Nanobody mutations at the surface of a bacterial ribonuclease P protein

The target is the protein component of bacterial ribonuclease P: MVRFTFPPSCRIRNRSEYDRVFAAGKSRHTANFRVVIAPAEGDSSRLGLVVSRKVGKAHTRNRVKRLTREWFRLNRHSFISAMDLVVVAKPGAAKLSFNELTLELETVIERWRRDSQSHS

The starting nanobody, numbered sequentially rather than by an antibody scheme, is: QVQLVESGGGLVQAGGSLRLSCAASGFTVSDYTMAWFRRAPGKEREFVAAILALSGDTFYTDSVKGRFTISRDHAKNTVSLQMNSLRPEDTAVYYCAARPGLLLNSYGDAYLYWGQGTRVTVSA

Computed backbone of the complex, before any changes:
């Protein structure tokens, strides 16, 4: 049963890939994240994560990463266009439930979509 | 504590109409993206229609556009699917589902809460 995978090809992995997204992407801040979005270089959306020690101890950081990856895994095919997405967690992200994380990240994606459609 | 309960299924002749209802408890329907999915005999579950959290924007799979209408009722905390001009290929078990996000998502695994389903049979 092939469903909602998160293969290595959908991960932003090396420094040069992160640098490109930060340089070419548009950044928005929420209460608990900085989210940088650039058009994807390929046919599939990709996720990069930045979860520093400011967020908490290892188990806390791993939980934030796991929830963000799970959100991306479930939703990466639902974006209107493929995007390279870097999610930078702020300390408050440690307290978010999956549902709260979902709402916050999707608010940013919806705003990015609207801005892309209305710029002229 | 979260519960979705579908009703309104039944047997109808082709060209007829049915209205499905989904009663929600444990959350407010307008705060969630609500969707209908269906599973036809021998097929995998497929997306039918959605109404997005907050905005109330609606989306439909191509085979039902112009025939089906999704709506929500804040006072009753329900989501409905009005199904007109029914065809035999609309025969399925229909499921109500909810997710907390704001974006359209047609993949069932992205939905957290599900009803038990209500059976719709459309005879030729």
């Amino acid at each position: 049963m092939v469903r909602f995978t998160f293969p290595p090809s959908c991960r932003i992995r090396n420094r040069s890939e992160y640098d490109r997204v930060f340089a070419a992407g548009k950044s928005r801040h929420t209460a608990n994240f900085r989210v940088v979005i650039a058009p994807a270089e390929g046919d599939s959306s990709r996720l990069g994560l930045v979860v520093s020690r400011k967020v908490g101890k290892a188990h806390t950081r791993n939980r934030v990463k796991r929830l963000t990856r799970e959100w991306f895994r479930l939703n990466r095919h639902s974006f209107i266009s493929a995007m390279d997405l870097v999610v930078v967690a702020k300390p408050g992200a440690a307290k978010l439930s999956f549902n709260e994380l979902t709402l916050e990240l999707e608010t940013v994606i919806e705003r990015w979509r609207r801005d892309s459609q209305s710029h002229s | 504590q979260v519960q979705l309960v579908e009703s309104g299924g039944g047997l109808v002749q082709a060209g007829g109409s049915l209205r499905l209802s989904c009663a929600a408890s444990g959350f407010t329907v307008s705060d969630y993206t609500m969707a209908w999915f269906r599973r036809a005999p021998g097929k995998e579950r497929e997306f039918v229609a959605a109404i997005l959290a907050l905005s109330g924007d609606t989306f439909y799979t191509d085979s039902v556009k112009g025939r089906f209408t999704i709506s929500r009722d804040h006072a009753k905390n329900t989501v409905s699917l009005q199904m007109n001009s029914l065809r035999p290929e609309d025969t399925a078990v229909y499921y109500c589902a909810a997710r907390p996000g704001l974006l359209l998502n047609s993949y069932g695994d992205a939905y957290l809460y599900w009803g038990q389903g209500t059976r719709v049979t459309v005879s030729a």

Every structure and every verdict on binding here comes from computation, not from experiment.

In the binder's CDR3 loop, Leu103 rests against target Phe79, Glu106, Ile109 and Glu110, with a backbone hydrogen bond to Glu106. What does L103K do? The modelled interface deteriorates sharply, and the starting design is kept. The candidate has no reliable docked position, probably because a charged lysine is costly to bury beside phenylalanine and isoleucine.

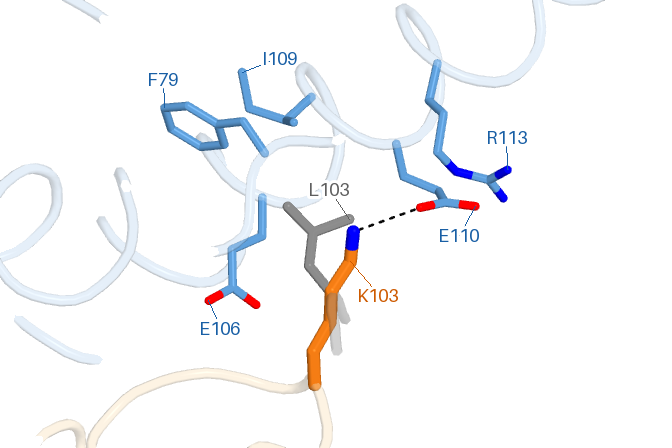
L103K with target Phe79, Glu106, Ile109 and Glu110; in the close-ups the old side chain is gray, the new one orange and target residues blue. Throughout, dashed lines are the polar contacts of just the one model drawn; the discussion ignores those that don't recur across predictions.

Binder Leu102 touches target Leu103 and Thr107 and makes a backbone hydrogen bond to Glu106. How does the shorter side chain of L102V fare? It outperforms the start in silico and becomes the best design so far. Valine keeps the hydrogen bond and now lies against target Glu106, while binder Leu112 gains contact with target Phe98. A β-branched residue may help the loop settle against this helix.

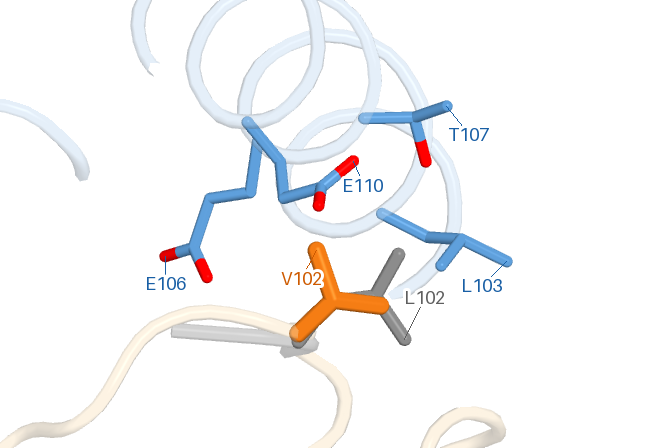
L102V with target Leu103, Glu106, Thr107 and Glu110.

What follows from P100H, given that binder Pro100 sits against target Asn99 and Thr102? The mutation is expected to hurt and is dropped. Histidine touches Asn99 and hydrogen-bonds to it, but leaves Thr102, and binder Leu112 parts from target Phe98. The new bond apparently cannot replace the fit of proline's compact ring.

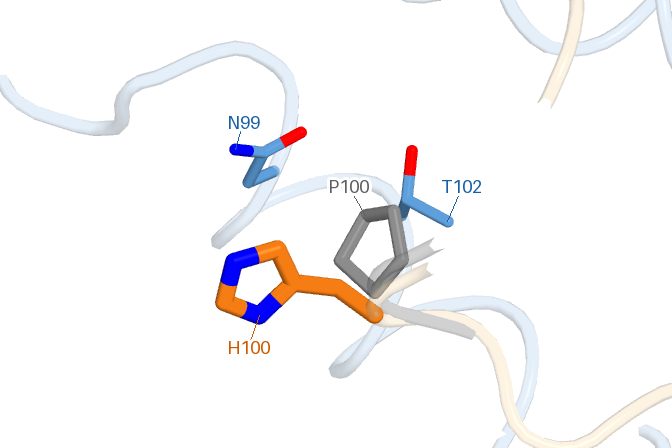
P100H with target Asn99 and Thr102.

Binder Ser106 only grazes target Ser78. Does S106R make a difference? It is predicted to stabilize the complex and is carried forward with L102V. Arginine also does no more than brush Ser78, so the contacts do not explain the gain.

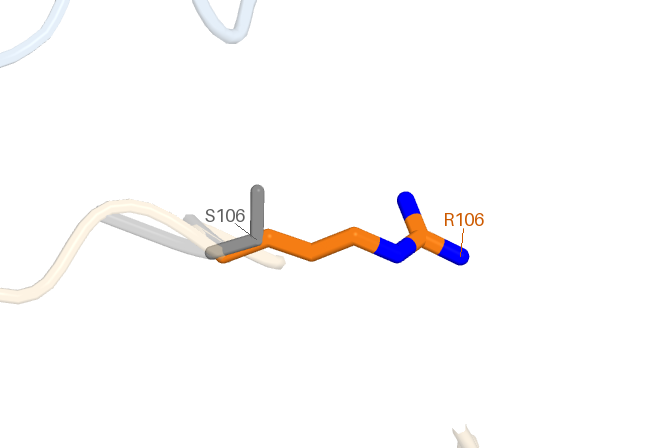
S106R, with no target residue near enough to be drawn.

Binder Leu103 still lies among target Phe79, Glu106, Ile109 and Glu110. How does L103N, similar in size but polar, compare? This candidate heavily underperforms the best design so far in silico. Asparagine stays on Glu106 and adds a hydrogen bond to its backbone, but lets go of the other residues, and binder Tyr32 loses a hydrogen bond to target Asn99. Nonpolar packing seems to count for more here than an added polar bond.

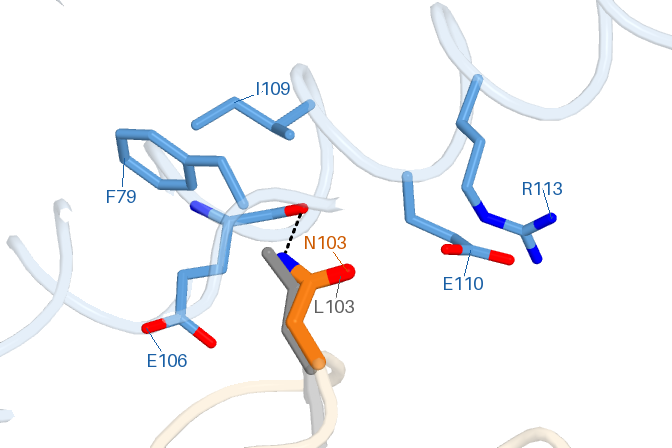
L103N with target Phe79, Glu106, Ile109 and Glu110.

What is the effect of Y113N, where binder Tyr113 hydrogen-bonds to target Asn99? The modelled interface is about as good as before, and tyrosine stays. Asparagine makes no lasting contact with the target, which suggests that this bond contributes little on its own.

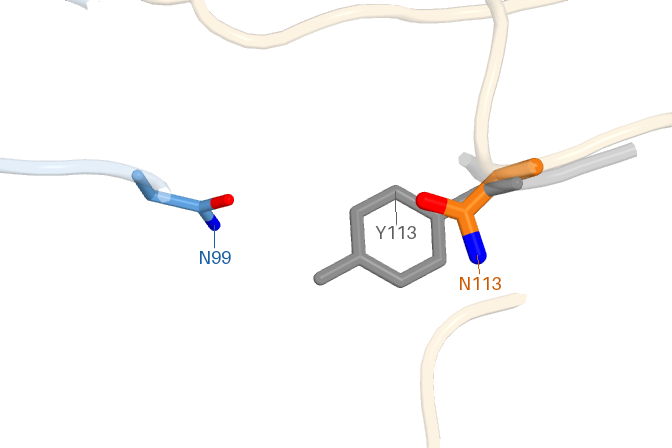
Y113N with target Asn99.

With Arg106 now in the binder, its Pro100 still meets target Asn99 and Thr102. What does P100H do in this setting? It is predicted to destabilize the complex severely. Histidine touches only Asn99, binder Tyr32 and Tyr113 lose their hydrogen bonds to that residue, and binder Leu112 leaves target Phe98. Binder Asp57 also comes near the like-charged target Glu110. Such scattered changes suggest that proline helps set how the whole nanobody sits.

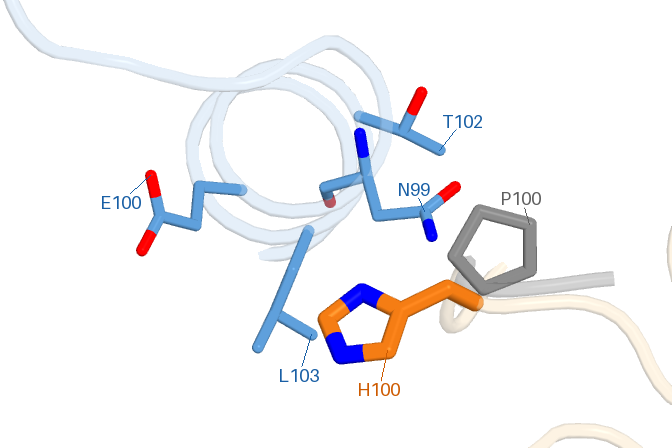
P100H with target Asn99, Glu100, Thr102 and Leu103.

Binder Asn105 hydrogen-bonds to target Asn75 and Ser78 and nestles against the latter. How does N105R, with its longer, charged side chain, turn out? The mutation is expected to hurt badly. No convincing bound arrangement emerges, perhaps because the site needs a short amide that can both donate and accept hydrogen bonds.

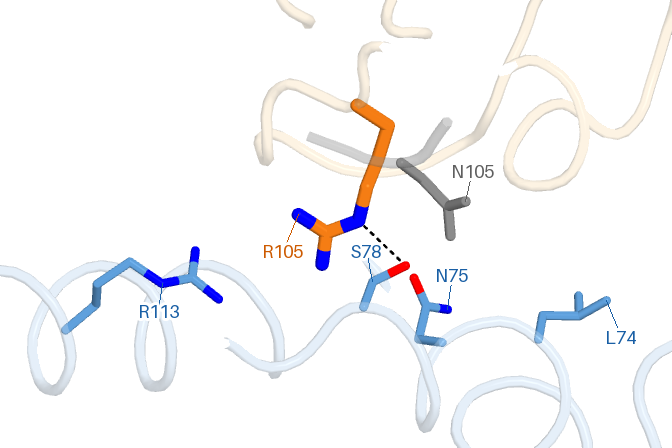
N105R with target Leu74, Asn75, Ser78 and Arg113.

Binder Tyr107 covers target Val2, Phe4 and His77. What happens with Y107R? The modelled interface deteriorates. Arginine retains only Phe4, and binder Asn105 no longer fits snugly against target Ser78. A broad aromatic ring probably spans this patch better than a flexible, charged chain.

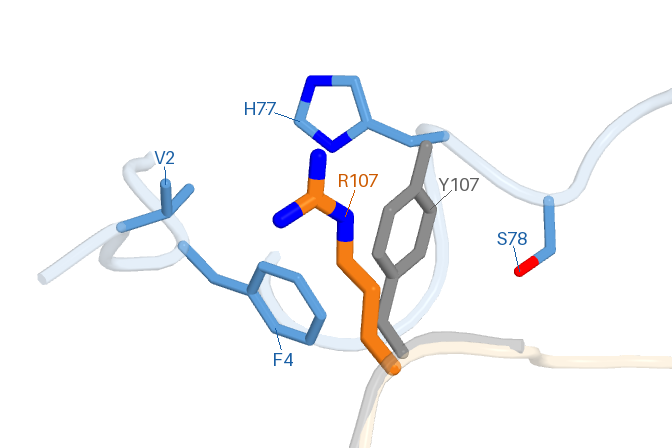
Y107R with target Val2, Phe4, His77 and Ser78.

Binder Gly101 makes only glancing contact with target Thr102 and Glu106. What comes of adding a side chain through G101N? The candidate underperforms by a wide margin in silico. Asparagine touches and hydrogen-bonds to target Glu106, but binder Tyr32, Pro100 and Leu103 lose their respective contacts with target Asn99, Thr102 and Glu110. The loop may need glycine's small size or its unusual backbone freedom.

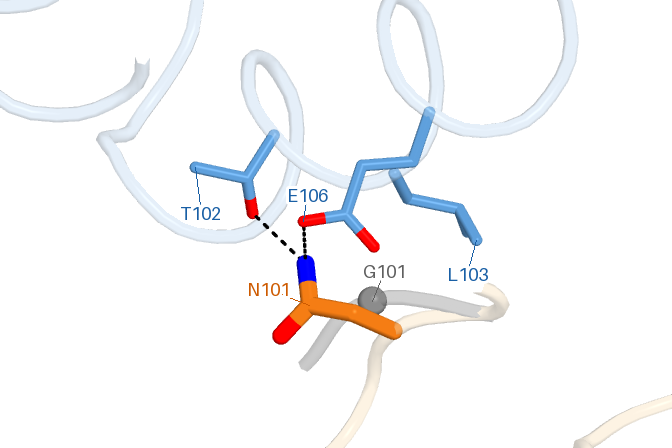
G101N with target Thr102, Leu103 and Glu106.

How does L103Q fare, placing a longer amide where binder Leu103 meets target Phe79, Glu106, Ile109 and Glu110? It is predicted to destabilize the complex. Glutamine preserves the backbone hydrogen bond and packing with Glu106 alone. As with asparagine, a polar tip seems poorly matched to Phe79 and Ile109.

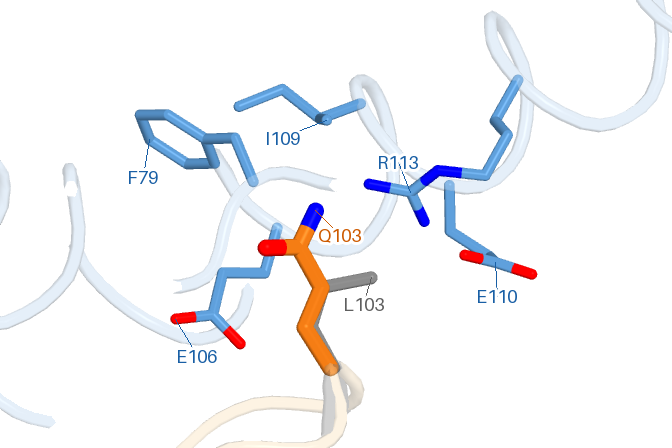
L103Q with target Phe79, Glu106, Ile109 and Glu110.

And what of L103Y, which offers those same target residues an aromatic ring in place of leucine? The modelled interface deteriorates greatly. The nanobody cannot be placed with any certainty, so the site probably selects for leucine's size and shape as well as its nonpolar character.

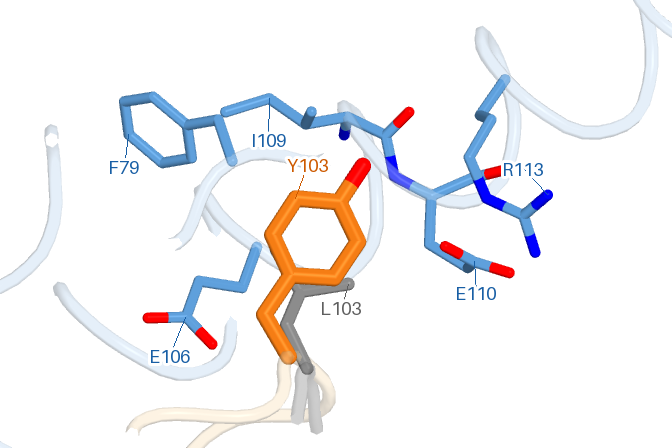
L103Y with target Phe79, Glu106, Ile109 and Glu110.

Binder Asp109 leans on target Phe4. Does D109E, which keeps the charge and adds a methylene group, matter? The modelled interface improves, and this mutation joins L102V and S106R in the best design so far. Glutamate touches the same Phe4. Its extra reach may allow a more comfortable fit, though the unchanged contacts leave the reason open.

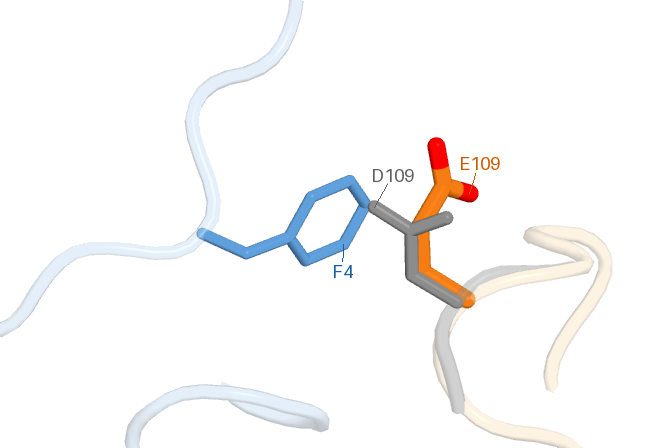
D109E with target Phe4.

What does Y107T do, putting a small branched residue where binder Tyr107 spans target Val2, Phe4 and His77? It is expected to hurt a great deal. Threonine has no persistent hold on the target. Binder Asn105 gains a hydrogen bond to the backbone of target Leu74, and binder Glu109 touches that leucine and forms a salt bridge with target Arg73, but these gains apparently cannot offset the missing ring.

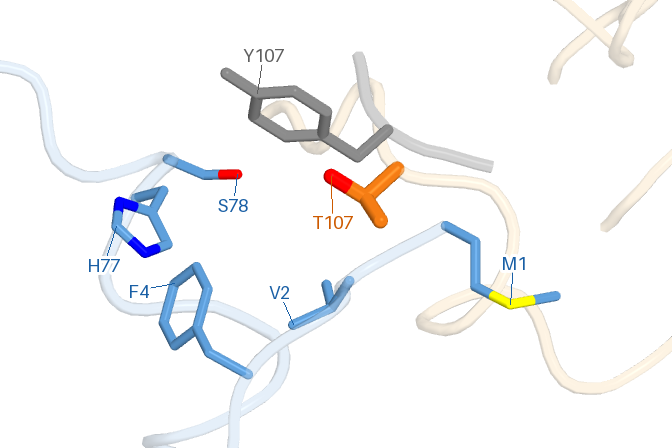
Y107T with target Met1, Val2, Phe4, His77 and Ser78.

Binder Pro100 remains against target Asn99 and Thr102. How does a nonpolar replacement, P100I, compare? In silico, it underperforms severely. Isoleucine keeps only Asn99. Although binder Asn105 gains a bond to the backbone of target Leu74, binder Tyr32 and Tyr113 lose their bonds to target Asn99, binder Leu112 leaves target Phe98, and binder Asp57 approaches target Glu110. The resemblance to P100H points to proline's backbone constraint as the likely requirement.

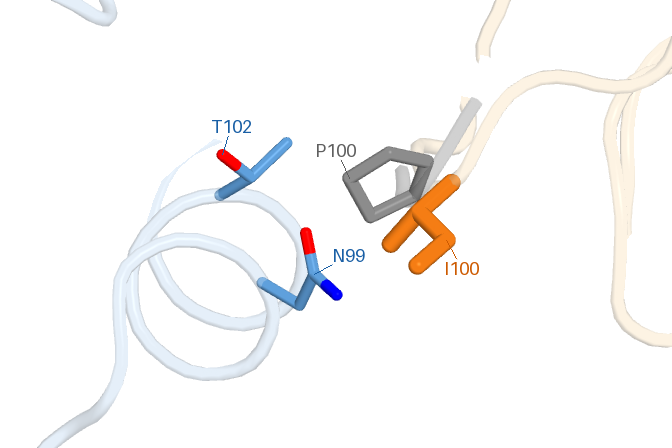
P100I with target Asn99 and Thr102.

What results from N105L, given that binder Asn105 hydrogen-bonds to target Asn75 and Ser78? The mutation is predicted to destabilize the complex strongly, and no dependable binding geometry is found. Leucine is close to asparagine in size, but its side chain cannot form hydrogen bonds, so polarity probably matters here alongside length.

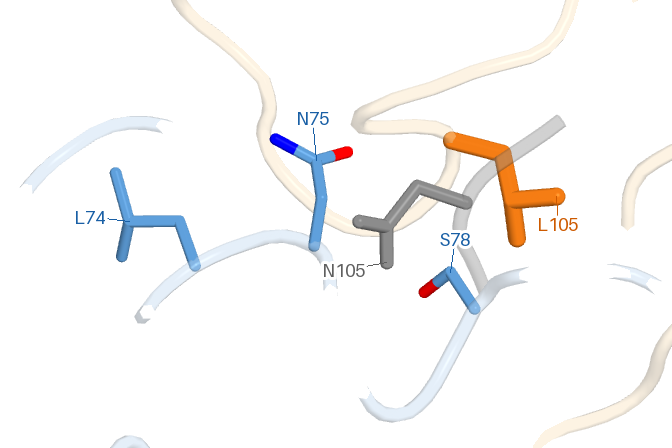
N105L with target Leu74, Asn75 and Ser78.

Binder Gly101 now skims target Thr102, Leu103 and Glu106. What is the outcome of G101Y? The modelled interface deteriorates drastically. The candidate yields no trustworthy complex, consistent with there being little room for a side chain where the loop passes this helix.

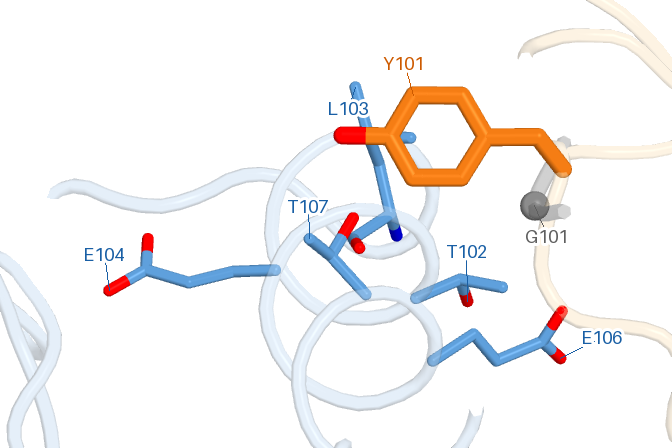
G101Y laid onto the earlier design's pose, with target Thr102, Leu103, Glu104, Glu106 and Thr107.

Binder Val102 rests on target Glu106 and makes a backbone hydrogen bond to it. Does the larger side chain of V102I change anything? The candidate performs about equally in silico, so valine is retained. Isoleucine keeps those interactions and also reaches target Thr107 and Glu110. Either β-branched residue seems to suit the position, and the added contact brings no clear predicted benefit.

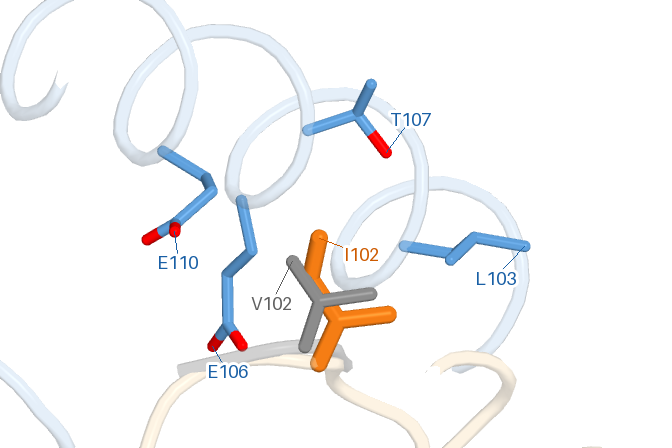
V102I with target Leu103, Glu106, Thr107 and Glu110.

The best design overall carries L102V, S106R and D109E. It far outperforms the start in silico, and its interface is predicted with confidence. Its sequence is: QVQLVESGGGLVQAGGSLRLSCAASGFTVSDYTMAWFRRAPGKEREFVAAILALSGDTFYTDSVKGRFTISRDHAKNTVSLQMNSLRPEDTAVYYCAARPGVLLNRYGEAYLYWGQGTRVTVSA

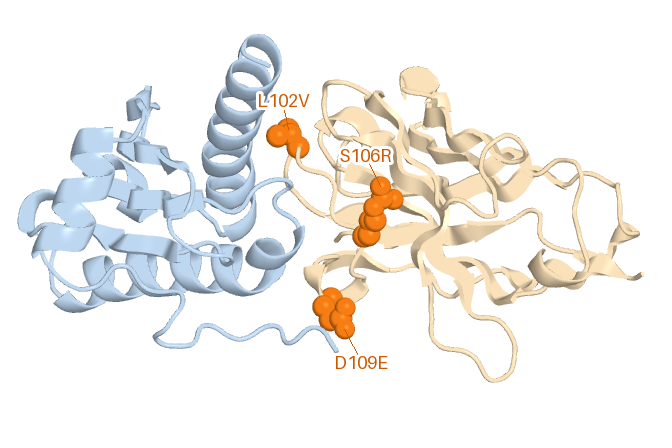
The whole final complex, with the target pale blue, the binder pale orange and the side chains that differ from the start as orange spheres.

For this target, the predictions favor an interface carried mainly by CDR3. Target Glu106 is central, forming a salt bridge with binder Arg99 and hydrogen bonds with the binder backbone at positions 102 and 103. Around it, the binder does best with proline at 100 against target Asn99 and Thr102, glycine at 101, valine or isoleucine at 102, and leucine at 103 against target Phe79 and Ile109. Further along the loop, the models favor the short amide of Asn105 for target Asn75 and Ser78, and the aromatic ring of Tyr107 for target Val2, Phe4 and His77. Binder Arg106 and Glu109 are preferred for less clear reasons, while position 113 tolerates asparagine.

The predictions disfavor replacing binder Pro100 or Gly101, putting polar, charged or bulky aromatic residues at 103, using a long charged or a nonpolar side chain at 105, and removing the ring at 107. They also weigh against gaining a hydrogen bond or salt bridge at the cost of the packing these residues provide.